# Fitting a minibinder to a mixed polar and nonpolar surface

A surface that mixes charges, hydroxyl groups and exposed hydrocarbon poses a difficult chemical problem: each polar group covered by a binder gives up water and needs a suitable partner in return. The site studied here, on a beta-lactamase hydrolase-like protein from Pseudoalteromonadaceae, was such a surface, formed largely of loops. The binder was an 84-residue miniprotein.

Target sequence: MNKFIQLACAALLSFSALAAQTAATKLDILNLKAQSEHVLTSGQPSQTDFAKLKQLGVKNIINLRGDNETNWSEQELVTELGMNYYHIPVQSKADITIENATKLQALLNEHQQQTTLLHCASSNRVGALVALYNAITLKKPVDEAVEIGKQWGLKSLEGVVRSKVNEEVGQP

Starting binder: SFLEAQKKQVEEQAASGSVSQAKIIEAAYDEAKDFFSDDDKEFLEFLDFVLDFFKKKYPDEPEVKKALKELKKKAEKRRKKLKQ

In silico complex, binder last:
Amino acid sequence: MNKFIQLACAALLSFSALAAQTAATKLDILNLKAQSEHVLTSGQPSQTDFAKLKQLGVKNIINLRGDNETNWSEQELVTELGMNYYHIPVQSKADITIENATKLQALLNEHQQQTTLLHCASSNRVGALVALYNAITLKKPVDEAVEIGKQWGLKSLEGVVRSKVNEEVGQP
Amino acid sequence: SFLEAQKKQVEEQAASGSVSQAKIIEAAYDEAKDFFSDDDKEFLEFLDFVLDFFKKKYPDEPEVKKALKELKKKAEKRRKKLKQ
């Protein structure tokens, strides 16, 4: 195959990723939002939504839901559709930890060039881990870190996040 | 409390209009399974809140009625376990 044609095909796929991100935000998925050129966040996609996400150019699925939250295997479905599947189970408030926040950030850094959907049930856990990373690792003031977490879906877990930040850095 | 924060989250999601109300009900149940899994009283209180809120606000929407029927069955199943 001509090397020049291979380079042109790669460039077209990059433009398709931008178009796919724009189109993906119109899917009926709870709290679906584009956080950057290559990162979408949401609540739980349906089984048929995963096929649409694949068709729109999504390459990676990061799932934060706990084990056995569905009666069907998301891993099998995502993998059968030809997307990469990553699971960081945040099964309870106890799993909202800097260790899991660091794992999440590492996955996002590893896949910066590919469109990734990051989800849980409502995007709440997504926002919680993002807030923890910003407060604890990046050392931002907790109010600023919480506001960033809210952009990523943090809502009812705000109190849990604030408590865990206080435990880690202590009280002023 | 976390229970009250969860109720407020559902109310705000429903008011946003950005996604179907049936999807909000489904996500509320999914999240409740995780974060109230070891507290049947709070689990049932939250589900009863969701049932009442959407029944009052969206009484004539077929997809909401279907989602609430499923939610009610899950609440009743859990409630029977508590009586045993």
């Amino acid at each position: 195959m001509n090397k020049f044609i291979q380079l042109a095909c790669a460039a077209l796929l990059s433009f398709s990723a931008l178009a796919a991100q724009t189109a993906a935000t119109k899917l009926d998925i709870l709290n679906l939002k584009a956080q950057s050129e290559h990162v979408l966040t949401s609540g739980q996609p349906s089984q048929t939504d995963f096929a649409k996400l694949k068709q729109l150019g999504v390459k990676n699925i990061i799932n934060l839901r706990g084990d056995n939250e569905t009666n069907w295997s998301e891993q099998e479905l995502v993998t059968e559709l030809g997307m990469n599947y990553y699971h960081i189970p945040v099964q309870s408030k106890a799993d909202i930890t800097i260790e899991n926040a660091t794992k999440l950030q590492a996955l996002l850094n590893e896949h910066q060039q590919q469109t990734t959907l990051l989800h849980c049930a409502s995007s709440n856990r997504v926002g919680a881990l993002v807030a923890l990373y910003n407060a604890i690792t990046l050392k931002k003031p907790v109010d600023e870190a919480v506001e960033i977490g809210k952009q990523w879906g943090l809502k009812s877990l705000e109190g849990v996040v604030r408590s865990k930040v206080n435990e880690e850095v202590g009280q002023p | 409390s976390f229970l009250e924060a969860q109720k407020k989250q559902v109310e705000e999601q429903a008011a946003s209009g950005s996604v179907s109300q049936a999807k909000i009900i489904e996500a509320a149940y999914d999240e409740a399974k995780d974060f109230f899994s070891d507290d049947d009283k709070e689990f049932l209180e939250f589900l009863d809140f969701v049932l009442d809120f959407f029944k009052k606000k969206y009484p004539d929407e077929p997809e909401v009625k279907k989602a609430l029927k499923e939610l009610k069955k899950k609440a009743e199943k859990r409630r029977k376990k508590l009586k045993q």

All structures and outcomes here were computed by a predictive model rather than measured in an assay. Each design was compared with its parent, the best design up to that point.

## K23T

Binder K23, in helix 2, hydrogen-bonded to the backbone of target D28 and formed a salt bridge with target D49. The predicted effect of K23T on binding was neutral, and the parent was kept. Threonine only grazed target L30, and binder S20 lost its backbone hydrogen bond to D28. The lysine's bonds apparently added little net benefit, perhaps because water competed for them.

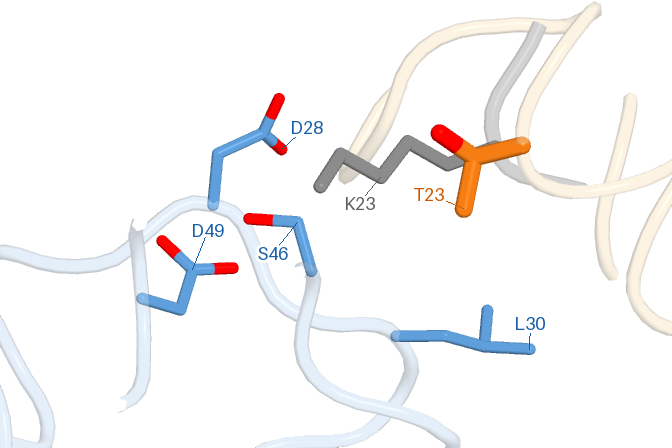
K23T near target D28, L30 and D49, with the old side chain in gray, the new one in orange and target residues in blue. Here and below, any dashes link polar atoms that lie close in one sampled model; some don't hold up in repeat predictions, and the text doesn't count them.

## K23Y

Tyrosine next replaced the same lysine, the partner of target D28 and D49. The mutation reduced predicted binding and was dropped. The model could not place this binder reliably. Since threonine had been tolerated, the rigid, bulky ring was a likelier cause than the lost charge.

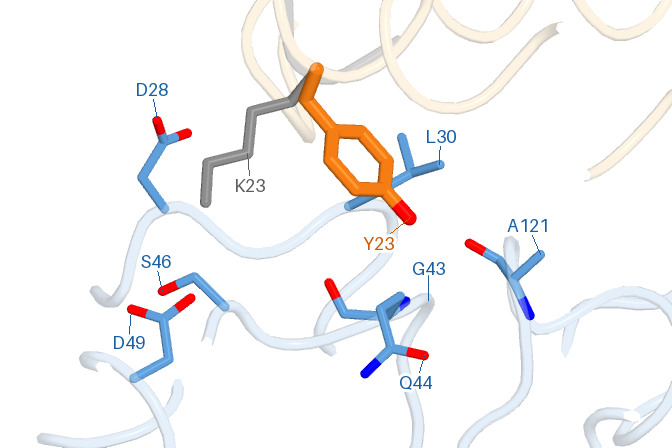
K23Y, laid onto the parent's pose, near target D28, L30 and D49.

## F35E

Binder F35, in helix 2, rested against target S92, K93, R125 and L157. The F35E form was predicted to grip less tightly and was discarded. No dependable pose emerged. Although lysine and arginine might seem to invite an acid, their hydrocarbon stems, together with the leucine, probably offered a surface better suited to a ring.

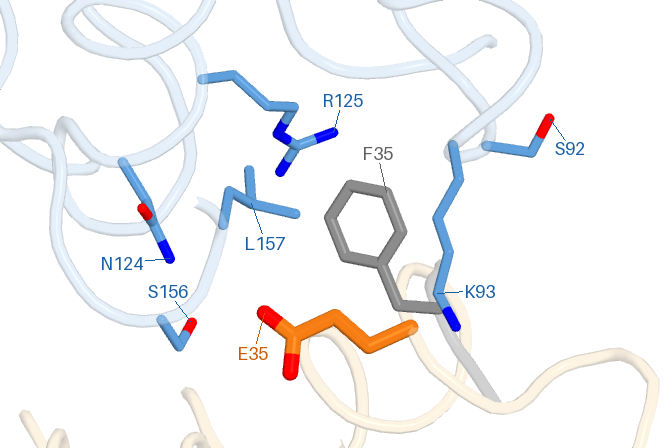
F35E, laid onto the parent's pose, near target S92, K93, R125 and L157.

## D34T

Binder D34, in helix 2, formed a salt bridge with target R125. With D34T, predicted affinity improved greatly, and this design became the parent. Threonine lay against target Q91. A small neutral residue may have been cheaper to strip of water, and may have relieved repulsion from nearby target E69.

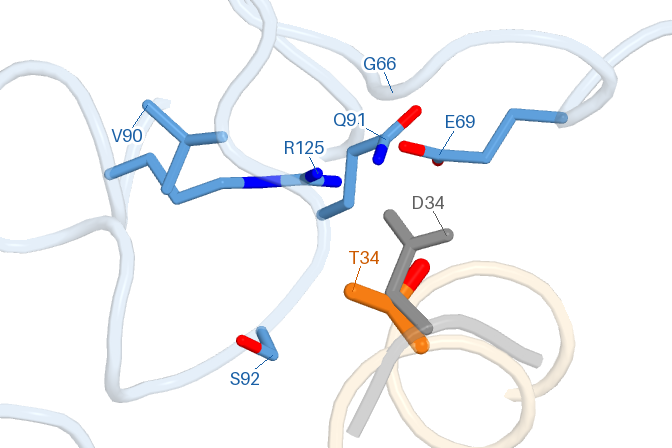
D34T with target E69, Q91 and R125.

## F2Q/V19L

Binder F2, in helix 1, touched target K93, S156 and L157, while V19, in a loop, touched target D28, I29 and L30. The pair was strongly unfavorable for predicted binding and was not kept. Q2 hydrogen-bonded to the S156 backbone, and L19 retained only L30. Binder Q13 also lost contact with L30, and S20 its bond to D28. Reduced nonpolar contact was a plausible cause, but neither mutation could be blamed individually.

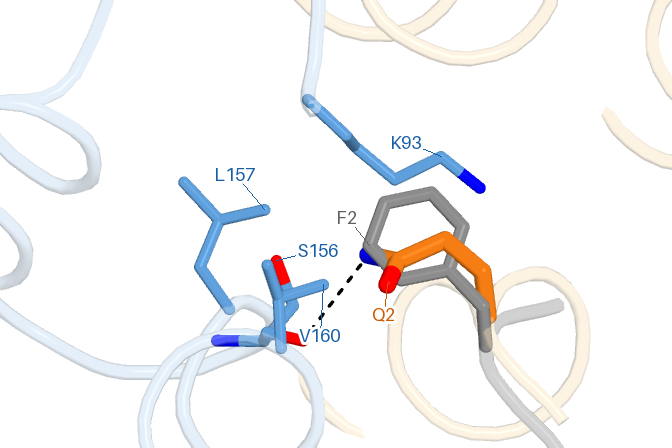
F2Q with target K93, S156 and L157.

## E12D

Binder E12, in helix 1, only brushed target K155. E12D left predicted binding about as it was, and the parent stood. The shorter acid made no lasting target contact, suggesting that this peripheral position contributed little.

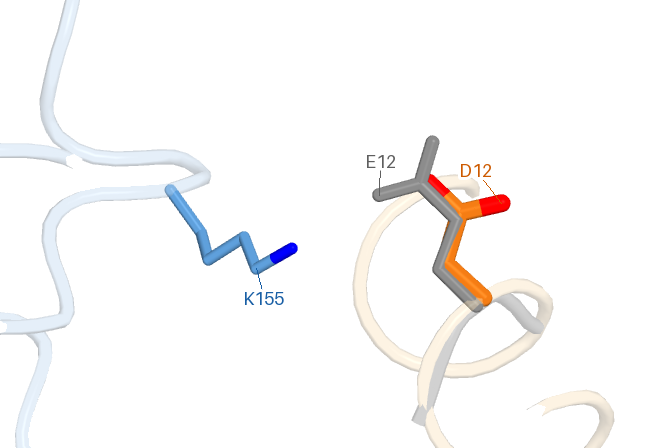
E12D beside target K155.

## D30S

Binder D30, in helix 2, leaned on target R65 and formed a salt bridge with it. The D30S form was predicted to hold the target more tightly and became the parent. Serine hydrogen-bonded to both R65 and target E69. A hydroxyl can donate and accept hydrogen bonds, which probably suited these oppositely charged neighbors better than a carboxylate did.

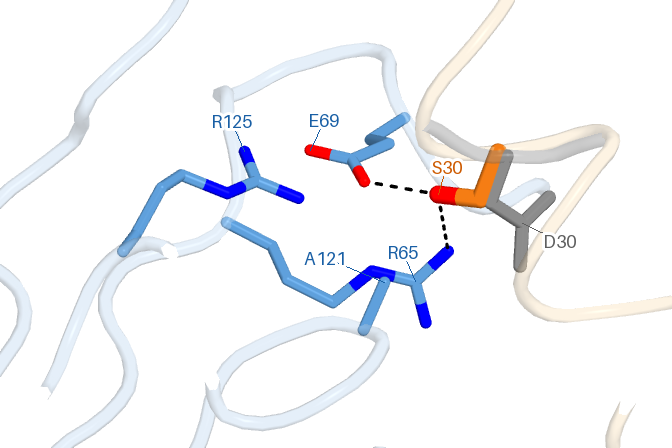
D30S with target R65 and E69.

## E31T

Binder E31, in helix 2, hydrogen-bonded to target S122. Predicted affinity was severely compromised by E31T, which was rejected. The complex had no reliable pose. Threonine lacked both the reach and the charge of glutamate, and either loss could have mattered.

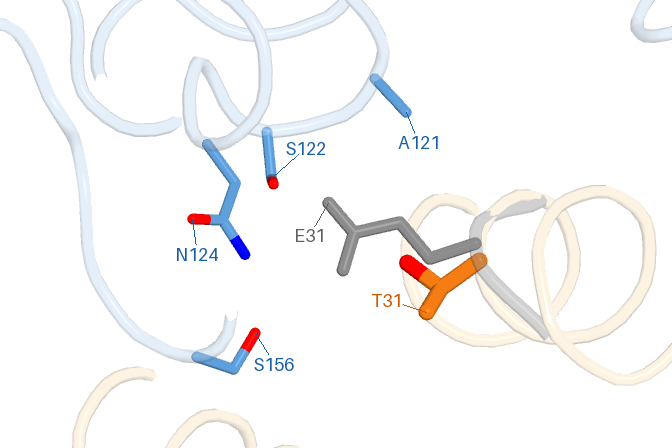
E31T near target A121, S122 and N124.

## F2W/F35H

Both binder phenylalanines touched target K93 and L157; F2 also met target S156, and F35 target S92 and R125. The computed effect of F2W/F35H was highly unfavorable, so the parent remained. The model found no convincing arrangement. Tryptophan may have been too large or histidine too polar, but their effects could not be separated.

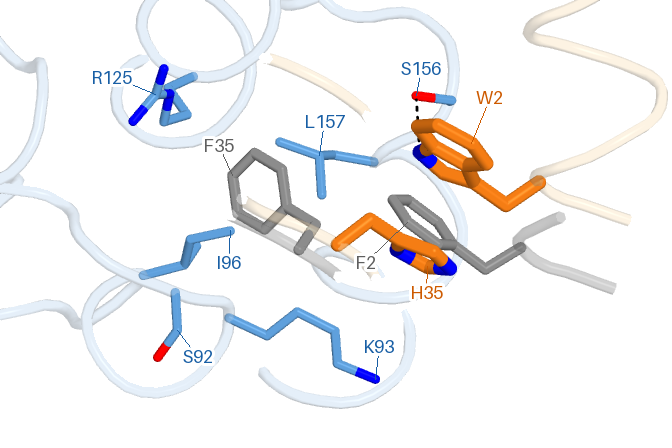
F2W/F35H near target S92, K93, R125, S156 and L157.

## E31Q

E31Q exchanged the binder carboxylate bonded to target S122 for an amide of similar size. It sharply reduced predicted binding and was abandoned. Glutamine only skimmed target S122, N124 and S156. Binder F2 and F35 picked up target V160 and I96, respectively, but F2 lost S156, and binder S20 and K23 lost contacts with target D28. Taken with E31T, this suggested that length alone was insufficient and that the site favored a charged hydrogen-bond acceptor.

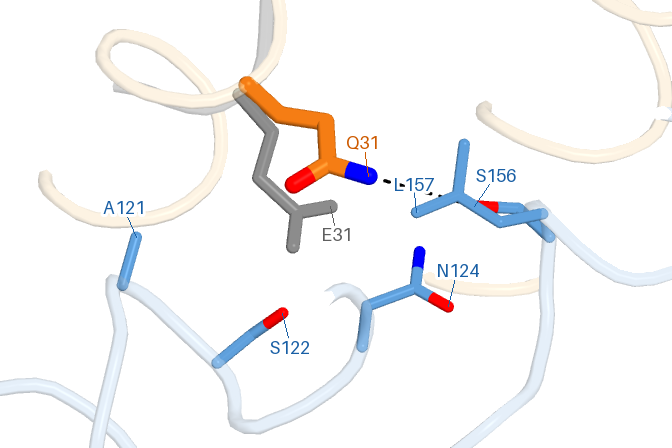
E31Q with target S122, N124 and S156.

## Q6M/Q13F

In binder helix 1, Q6 touched and hydrogen-bonded to target S156, while Q13 lay against target L30. The Q6M/Q13F form had a tighter predicted grip and became the parent. Methionine stayed against S156 without the hydrogen bond, and phenylalanine spread across target L30, N31, S122 and K155. The ring's broader coverage offered a likely explanation, although neither mutation was tested alone.

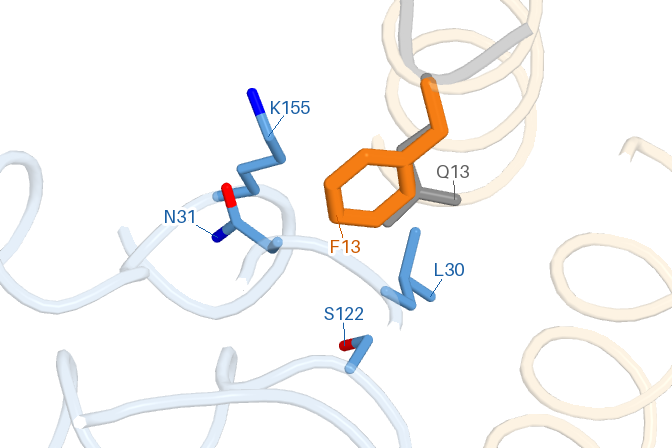
Q13F with target L30, N31, S122 and K155.

## K23L

In this parent, binder K23 formed salt bridges with target D28 and D49 and still bonded to the D28 backbone. Predicted affinity was essentially unaltered by K23L, and lysine was retained. Leucine simply rested against D28. As with threonine, the charge appeared dispensable.

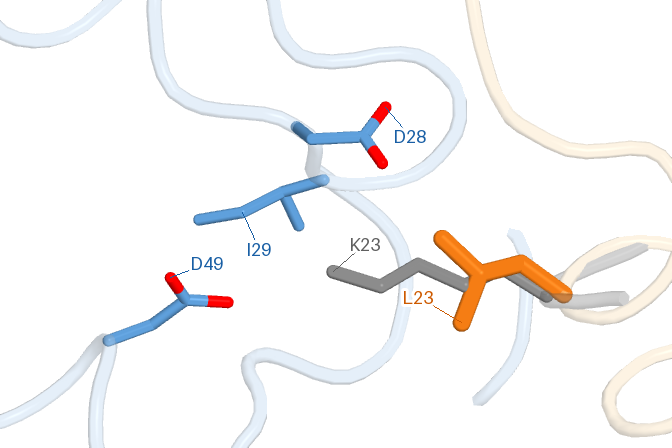
K23L with target D28, I29 and D49.

## T34W

Binder T34 by now hydrogen-bonded to target E69 as well as touching target Q91. T34W was unfavorable for predicted binding and was set aside. Tryptophan bonded to the backbone of target V90 and Q91 and contacted target Q91, S92, K93, R125 and L157, but the E69 bond disappeared. Binder F35 gained a bond to K93, while F2 traded target S156 and L157 for V160, and M6 lost S156. The large ring seemed to win its contacts at the expense of helix 1.

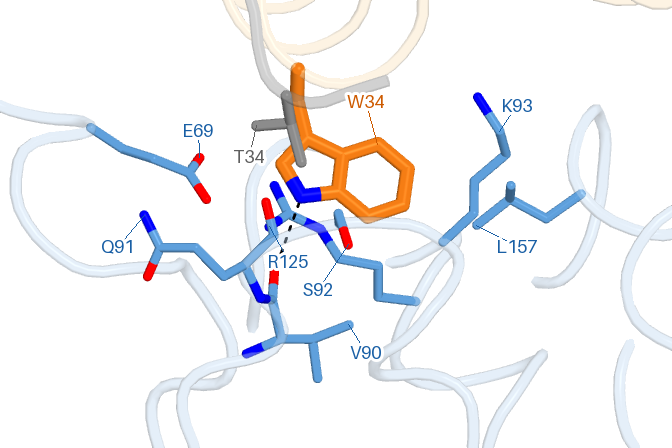
T34W with target E69, V90, Q91, S92, K93, R125 and L157.

## I24Y

Binder I24, in helix 2, made only glancing contact with target L30. I24Y left computed binding much the same and was not adopted. Tyrosine likewise grazed L30. Binder A27 gained target A121 and S122, while F13 lost target N31 and S122, and E12 lost a salt bridge it had formed with target K155. These shifts may have offset one another.

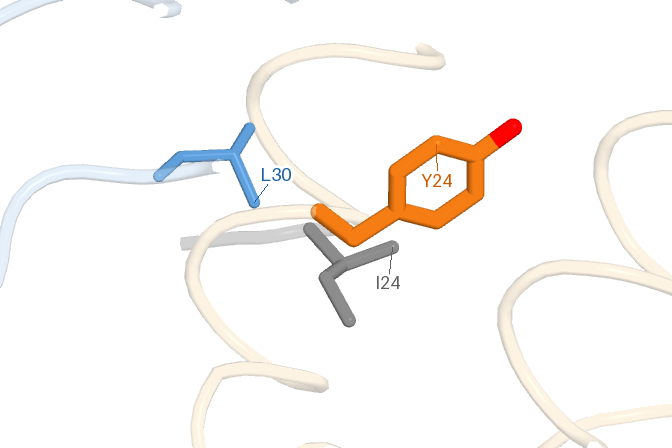
I24Y beside target L30.

## M6G/S20Q

Binder M6 lay against target S156, and S20, in the loop, bonded through its backbone to target D28. The M6G/S20Q form was predicted to bind less tightly, and the parent was kept. Glycine scarcely reached S156, Q20 hydrogen-bonded to D28, and binder V19 lost target I29. Glycine removes side-chain contact and tends to loosen helices, but a contribution from S20Q could not be excluded.

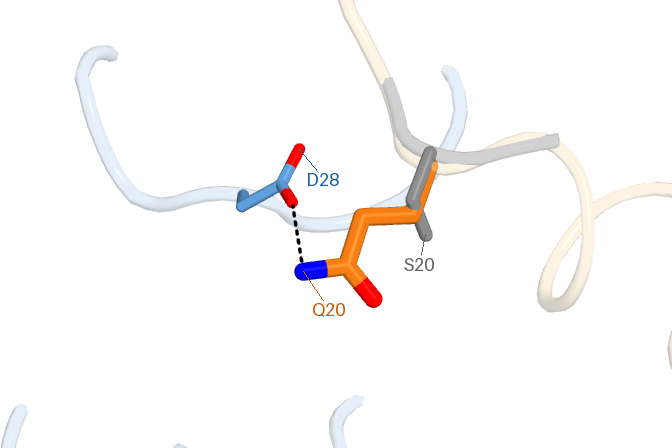
S20Q beside target D28.

## The resulting binder

The best design carried Q6M/Q13F/D30S/D34T. Its predicted binding was far better than that of the starting binder, and its interface was modelled with confidence.

Final binder: SFLEAMKKQVEEFAASGSVSQAKIIEAAYSEAKTFFSDDDKEFLEFLDFVLDFFKKKYPDEPEVKKALKELKKKAEKRRKKLKQ

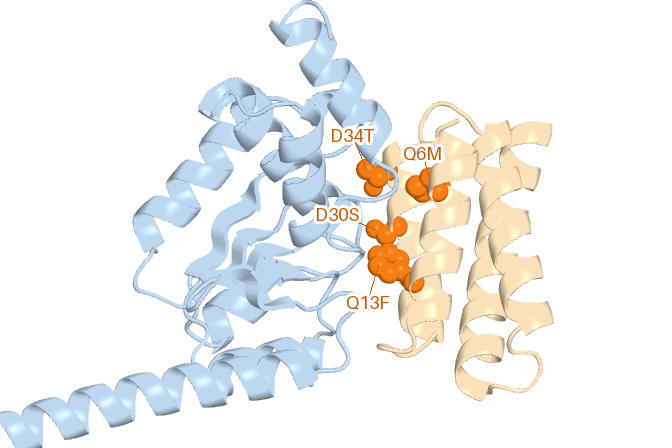
The final complex, with the target in pale blue, the binder in pale orange and side chains that differ from the start as orange spheres.

## What the target asks of a binder

The predictions favored glutamate at binder position 31, bonded to target S122 and N124, and phenylalanine at 35, against target S92, K93, R125 and L157. At 30 and 34 they preferred small hydroxyl-bearing residues, both finally bonded to target E69, over aspartates that formed salt bridges with arginines.

In helix 1, they favored M6 and F13 as a pair, covering target S156 and the patch around L30. Binder F2 and V19 seemed worth keeping, though they were changed only alongside other residues. Binder Q9 bonded to target N124 and S156 but went untested. Positions 12, 23 and 24 tolerated some change without predicted gain.

The predictions argued against threonine or glutamine at 31, an acid at 35, and large aromatic rings at 23 or 34. Side chains matched in size and polarity to their surroundings appeared to matter more than additional salt bridges or contacts.